# Tuning a nanobody against a DUF982 protein

The starting design is a nanobody of 114 residues that sits against a mostly helical surface of its target, a DUF982 domain-containing protein from Alphaproteobacteria. Every structure and binding effect described here comes from computation, and none has been measured.

Target sequence: MTDTTRSRDPHDPKGLIREAFRIEGISPEECRSIFVDWALSLAAADPRPALGALLARHADAPAGHPMIAVLREGLADEPAPRRRGGRAARVPGG

Starting nanobody: QVQLVETGGGLVQPGGSLRLSCTASGFISDYSLLTWYRQAPGKQRELVAVIYSGGNFINYTDSVRGRFTISRDNTKNMVYLQMNSLKPEDTAVYYCNVFAGDSWGQGTQVTVSS

Predicted structure:
């Protein structure tokens, strides 16, 4: 017996972020509401590993999905090495 | 790097109130999410309250809901935690931070004891 259906992801214990990506037409406001619920569901005090894992897990989401933006907003201003190309990477795309 | 200074802790009897304050070296309006965490002796630091930029979208851990209120005043560059109906279980060092921040202030001790 596998436990995959009963194993809760420690990065998304209640599946809140997963379900946000399943809601067609979800708004940024709905994503923010879900995000604050998700933040309080984490057992770990440091949310950075969970944020990174969720961004990677949902990398195939449509460009501009509001939950992607909300997850990125959830990260504090990142250390300079992580961000050295961040502005340049955004500017060419916009 | 953002530096955060927490104040307002103290010794209070059960049922009492305290207001914690947090100042930052930069503008808090630059950060989307601001938080209060607490750490009781022998326990992991836990998220207590979170507030989005502009004061929209607020949530609390269940053990403090209805008793604690997080707020922010961008013009004074302050984050607050109003704590009412305090219980011995609220005894902890309280920290403010940006969400996902890895730079912590000294915190402010709250002790609820008769």
């Amino acid at each position: 017996m596998t436990d995959t259906t009963r194993s809760r992801d420690p990065h998304d214990p209640k599946g809140l972020i997963r379900e946000a990506f399943r809601i067609e037409g979800i708004s940024p406001e709905e994503c923010r509401s879900i995000f604050v619920d998700w933040a309080l569901s984490l057992a770990a005090a440091d949310p950075r590993p969970a944020l990174g894992a969720l961004l990677a897990r949902h990398a195939d989401a449509p460009a501009g999905h509001p939950m992607i933006a909300v997850l990125r907003e959830g990260l504090a201003d990142e250390p300079a090495p992580r961000r050295r190309g961040g502005r340049a990477a955004r500017v060419p795309g916009g | 790097q953002v530096q955060l200074v927490e104040t307002g802790g103290g010794l209070v009897q059960p049922g009492g109130s305290l207001r914690l304050s947090c100042t930052a070296s930069g503008f808090i309006s630059d950060y989307s999410l601001l938080t209060w965490y607490r750490q009781a002796p022998g326990k992991q630091r836990e998220l207590v309250a979170v507030i989005y930029s502009g004061g929209n979208f607020i949530n609390y851990t269940d053990s403090v809901r209805g008793r604690f209120t997080i707020s922010r005043d961008n013009t004074k560059n302050m984050v607050y935690l109003q704590m009412n109906s305090l219980k011995p279980e609220d005894t902890a060092v309280y920290y403010c931070n940006v969400f996902a921040g890895d730079s912590w202030g000294q915190g402010t001790q709250v002790t609820v004891s008769s």

Residues are numbered sequentially along each chain, without an antibody numbering scheme. The binder's CDR2 loop and framework cover one target helix. Binder V50, Y52 and N59 gather around target V36, F57 lies along target E29, R32 and S33, and L47 meets target A39 and L40. Binder N59 also hydrogen-bonds to target D37.

In CDR1, binder S32 touches target E73 and L33 touches target F35. In CDR3, F99 nestles among target F35, W38, A39, P47 and G74, A100 meets target R48 and L75, and D102 forms a salt bridge with that arginine.

Each step makes replacements in the parent sequence, meaning the best design so far, and is compared with it.

## Step 1: S32R + F99L

What happens with arginine in CDR1 and leucine in CDR3?

Prediction: Computed binding goes down sharply. The variant has no reliable placement, so its contacts are unknown. Leucine may underfill the hydrophobic pocket around target F35 and W38, or arginine may be too long for serine's spot beside target E73, despite the attractive charge.

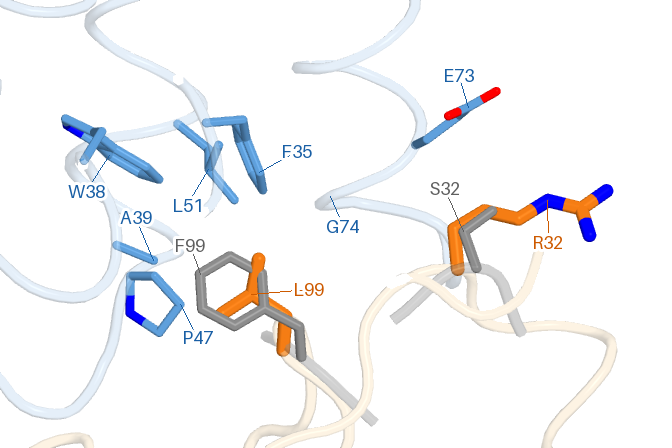
F99L and S32R near target F35, W38, P47 and E73, with old side chains gray, new ones orange and target residues blue. Here and below, any dashes link polar atoms that lie close in one sampled model; the text follows the consensus of the predictions, so the two can differ.

## Step 2: Y52V + G101L

How does shrinking a CDR2 side chain while enlarging one in CDR3 play out?

Prediction: The variant is expected to be a much weaker binder. No dependable complex emerges. Valine probably cannot span target R32, F35 and V36 as the tyrosine ring does, while leucine adds bulk where glycine only grazes target A76. Either could be responsible.

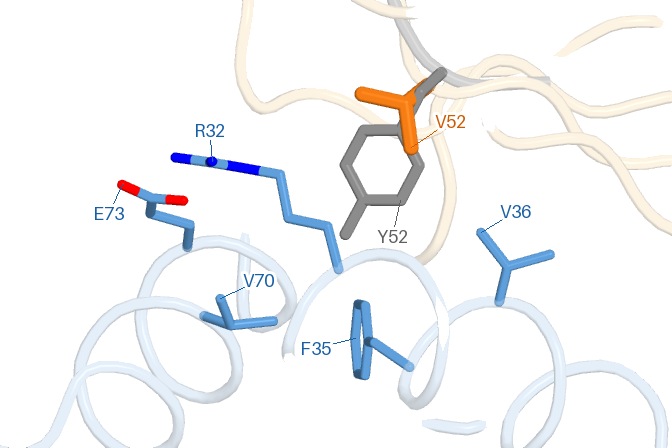
Y52V beside target R32, F35 and V36.

## Step 3: F57N

What does a small polar amide do in place of this CDR2 ring?

Prediction: Predicted affinity is about the same. Asparagine keeps the contact with target R32, gives up S33 and forms a hydrogen bond to E29. Elsewhere, binder N59 loses its bond to target D37. Gains and losses seem to cancel, suggesting that this polar patch does not require a ring. The starting design remains the parent sequence.

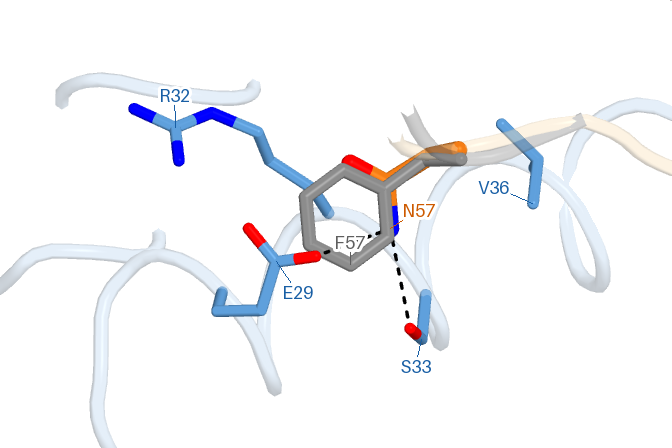
F57N beside target E29, R32 and S33.

## Step 4: Y52R + D102E

How does the design respond to arginine in CDR2 and a longer acid in CDR3?

Prediction: Predicted binding is far weaker. The variant's position on the target is uncertain. Arginine would put a positive charge beside target R32, where tyrosine offers a neutral face. Glutamate keeps aspartate's charge, but its length could disturb the salt bridge to target R48.

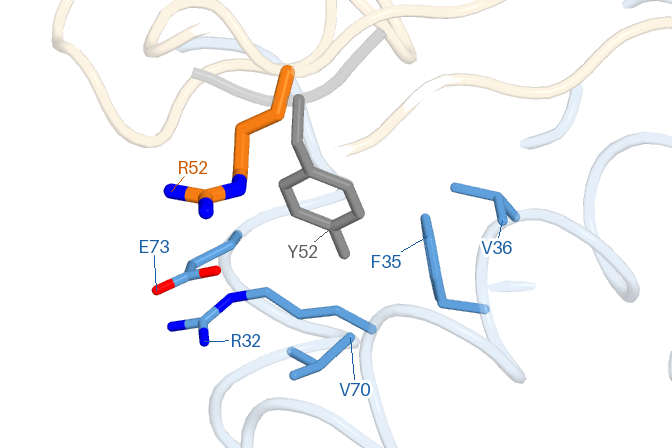
Y52R near target R32, F35 and V36, with the variant laid onto the earlier design's pose.

## Step 5: V50Y + F57D

What follows from adding one ring to CDR2 and exchanging another for an acid?

Prediction: Computed binding drops steeply. No trustworthy arrangement is found. Tyrosine may be too large for valine's place against target V36. Aspartate resembles the tolerated asparagine in size, but its charge could be repelled by target E29.

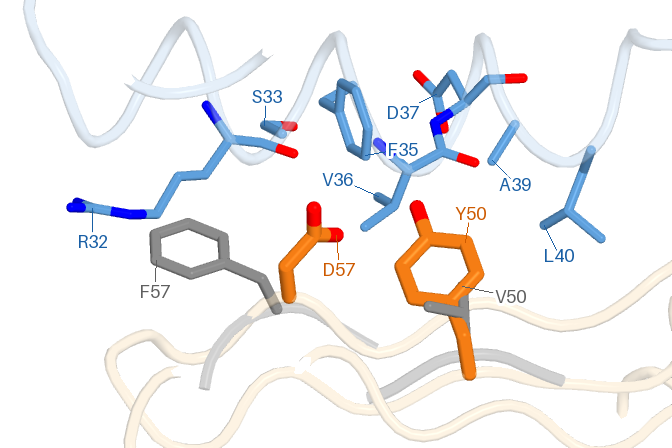
V50Y and F57D near target R32, S33, V36 and L40, with the variant laid onto the earlier design's pose.

## Step 6: A100G

What is the effect of removing a single methyl group from CDR3?

Prediction: Predicted affinity is lower. Alanine rests against target R48 and L75, whereas glycine only brushes P47 and R48. The binder repositions, Y52 loses target F35, and F99 loses target G74. A small side chain here probably helps seat the loop, which glycine also makes more flexible.

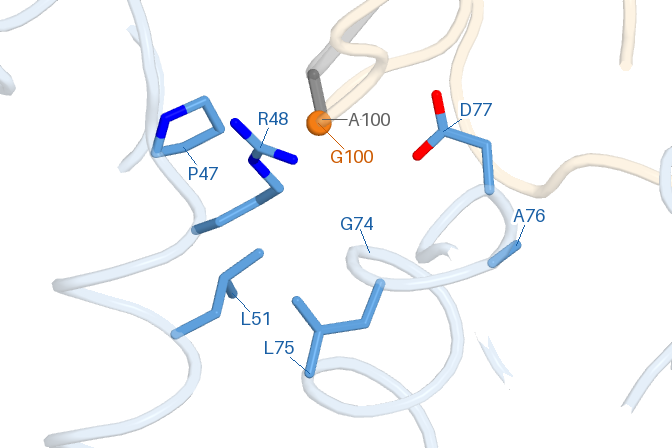
A100G near target P47, R48 and L75.

## Step 7: S32L + F57K

How do leucine in CDR1 and lysine in CDR2 fare together?

Prediction: This is expected to be a far weaker binder. It cannot be placed with confidence. Leucine would put a bulky, greasy group beside the charged target E73. Lysine could pair with target E29, but might equally be repelled by target R32.

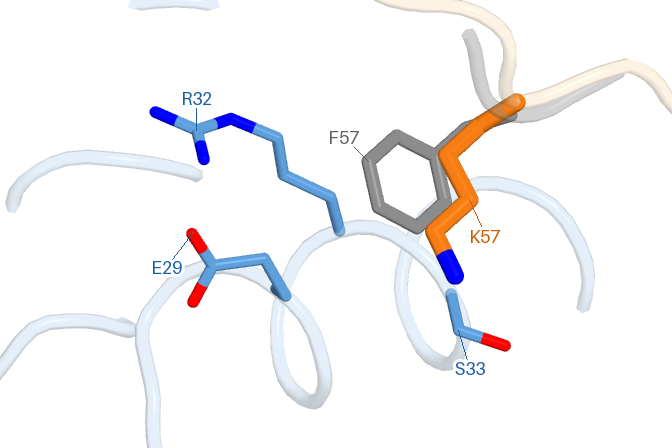
F57K near target E29, R32 and S33, with the variant laid onto the earlier design's pose.

## Step 8: F57Y + A100W

What comes of an added hydroxyl in CDR2 and a tryptophan in CDR3?

Prediction: Predicted binding is much weaker. The complex is too uncertain to yield contacts. Tryptophan may overfill alanine's space beside target R48 and L75, although the tyrosine cannot be cleared of a part in the loss.

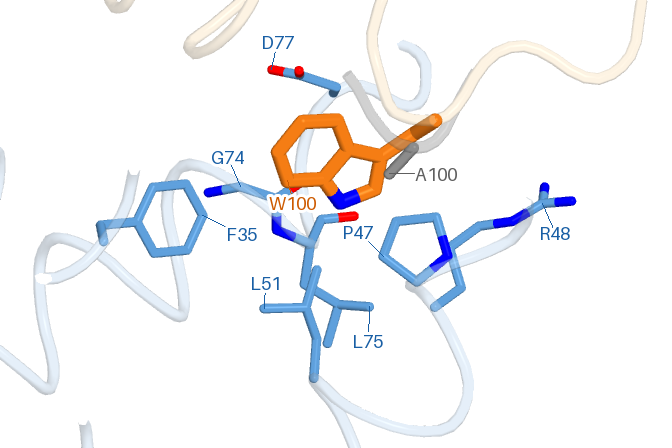
A100W near target P47, R48 and L75.

## Step 9: Y31K

What happens when a CDR1 tyrosine becomes lysine?

Prediction: Computed binding goes up. Tyrosine only skims target D77, but lysine lies against target E73, and the binder settles a little differently. A flexible, positive side chain plausibly suits this acidic spot, though no salt bridge is seen. Y31K joins the parent sequence.

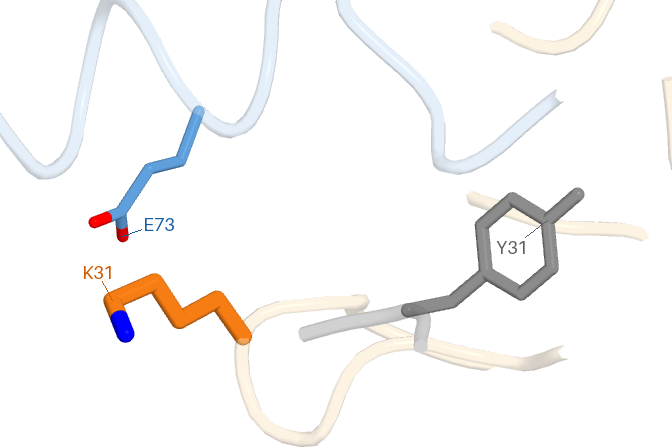
Y31K beside target E73, with the old binder laid onto the new pose.

## Step 10: I28W + F99M

How does the design take tryptophan in CDR1 and methionine in CDR3?

Prediction: Predicted affinity is much lower. Methionine keeps target A39 and P47 but loses F35 and W38, and the binder moves. Tryptophan finds no lasting partner, where isoleucine lightly touches target P79. Together with step 1, this suggests that the pocket prefers an aromatic ring, though neither step changes F99 alone.

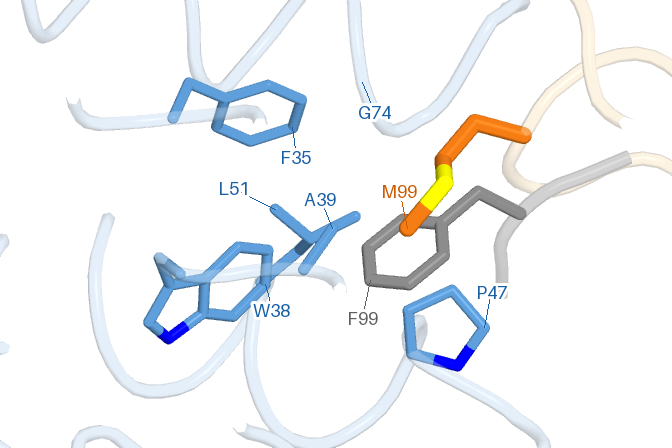
F99M among target F35, W38, A39 and P47.

## Step 11: F57N + A100S

What does asparagine at 57 do when paired with serine at 100?

Prediction: Predicted binding is stronger. Serine keeps alanine's contact with target R48 and adds hydrogen bonds to the backbone of target G74 and A76, where a helix gives way to a loop. Asparagine retains only target R32. Binder D102 gains contact with target R48, while V50 loses target L40. Because F57N alone is neutral in step 3, serine is the likelier source of the gain, though the background differs. Both replacements are carried forward.

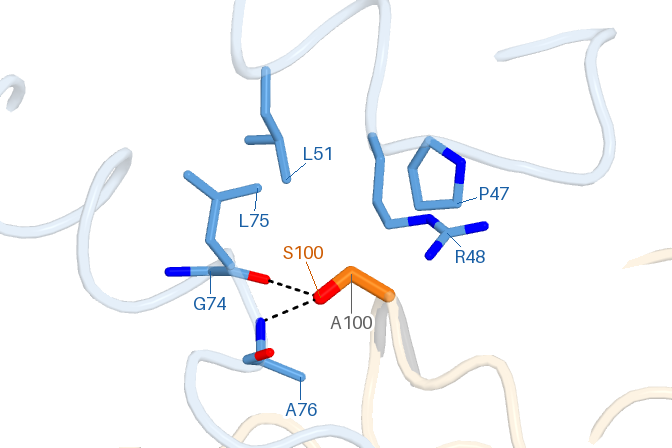
A100S near target R48, G74 and A76.

## Step 12: N57F + S100G

What results from restoring the ring at 57 and putting glycine at 100?

Prediction: Computed binding goes down. Phenylalanine regains target E29 and S33, and binder framework Y37 picks up target A45, including a backbone hydrogen bond. Glycine, however, loses serine's hydrogen bonds and only grazes target P47, R48 and G74. As in step 6, the missing side chain is the probable cause.

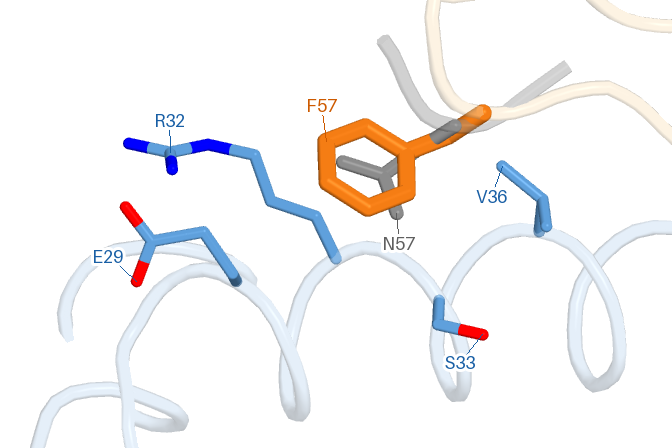
N57F beside target E29, R32 and S33.

## Step 13: Y52F + S103N

How do a CDR2 ring without its hydroxyl and an amide in CDR3 compare with the parent sequence?

Prediction: The variant is expected to be a weaker binder. Phenylalanine keeps target R32 and V36 and adds F35, while binder L33 loses target V36. Position 103 makes no sustained contact with either side chain. The contacts do not clearly explain the decline.

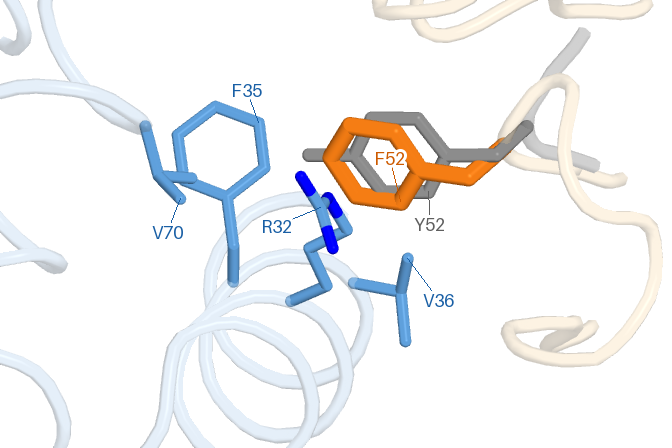
Y52F beside target R32, F35 and V36.

## Step 14: Y52H + N59I

What happens with histidine and isoleucine together in CDR2?

Prediction: Predicted affinity is far lower. No credible binding position emerges. Isoleucine's side chain cannot make asparagine's hydrogen bond to target D37, and the smaller, more polar histidine may cover target V36 less well than tyrosine.

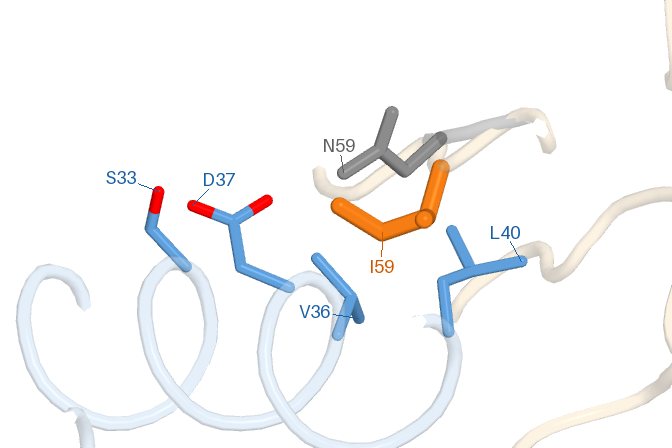
N59I near target V36, D37 and L40, with the variant laid onto the earlier design's pose.

## Step 15: S32A + G101S

What is the effect of two small replacements, in CDR1 and CDR3?

Prediction: Predicted affinity is higher. Position 32 has no persistent target contact before or after, position 101 still just brushes target A76, and binder S100 loses its contact with target R48. The contacts leave the gain unexplained; a change in loop shape or flexibility is one possibility. Both replacements enter the parent sequence.

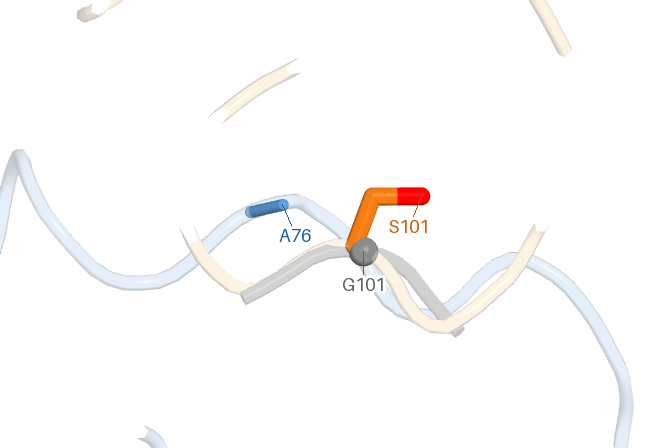
G101S near target A76.

## Step 16: Y52W + N59T

How does CDR2 fare with a larger ring at 52 and threonine at 59?

Prediction: Computed binding falls a long way. Tryptophan keeps target R32 but loses V36, which binder L33 also loses. Threonine still touches target V36 and L40 but makes no hydrogen bond to D37. Poorer cover of V36, the missing bond or both could account for this.

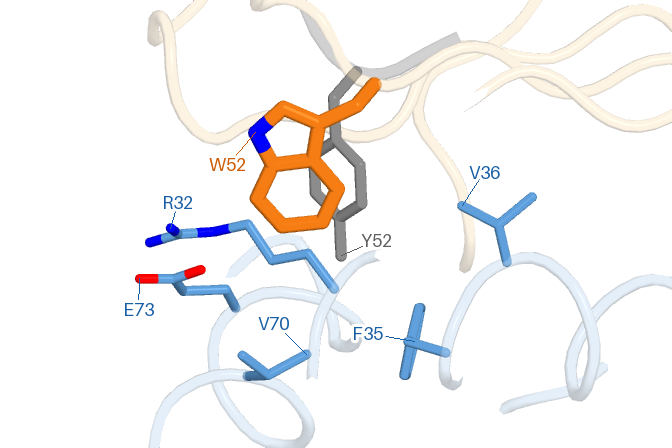
Y52W beside target R32, F35 and V36.

## The final design

The best design comes from step 15 and carries Y31K + S32A + F57N + A100S + G101S. Its predicted binding is much stronger than that of the starting design, and its interface is modelled with confidence.

Final sequence: QVQLVETGGGLVQPGGSLRLSCTASGFISDKALLTWYRQAPGKQRELVAVIYSGGNNINYTDSVRGRFTISRDNTKNMVYLQMNSLKPEDTAVYYCNVFSSDSWGQGTQVTVSS

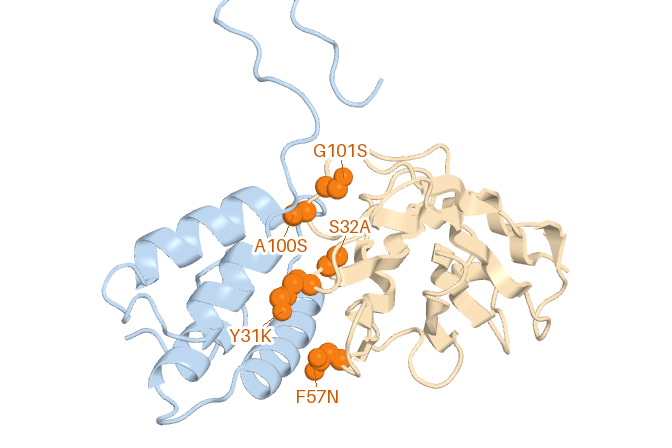
The final complex, with the target pale blue, the binder pale orange and side chains that differ from the start as orange spheres.

## What this target wants from a binder

The predictions favor a hydrophobic core, with binder F99 in the pocket formed by target F35, W38, A39, P47 and G74, and binder L33, L47, V50 and Y52 covering the helix from target F35 to L40. They favor keeping phenylalanine at 99, tyrosine at 52 and asparagine at 59, which bonds to target D37. Every variant altering those positions is predicted to bind more weakly, although each also carries a second replacement.

Around that core, the predictions favor a small side chain at binder position 100, especially serine, which can bond to the backbone of target G74 and A76. Lysine at 31 suits target E73, despite lying near the like charge of target R32. Position 57 accepts phenylalanine or asparagine, and alanine at 32 with serine at 101 is favored as a pair.

The clearest thing to avoid is glycine at 100. On the less certain evidence of paired replacements, the predictions also disfavor bulky side chains at binder positions 32, 50, 100 and 101, and charged ones at 52 and 57.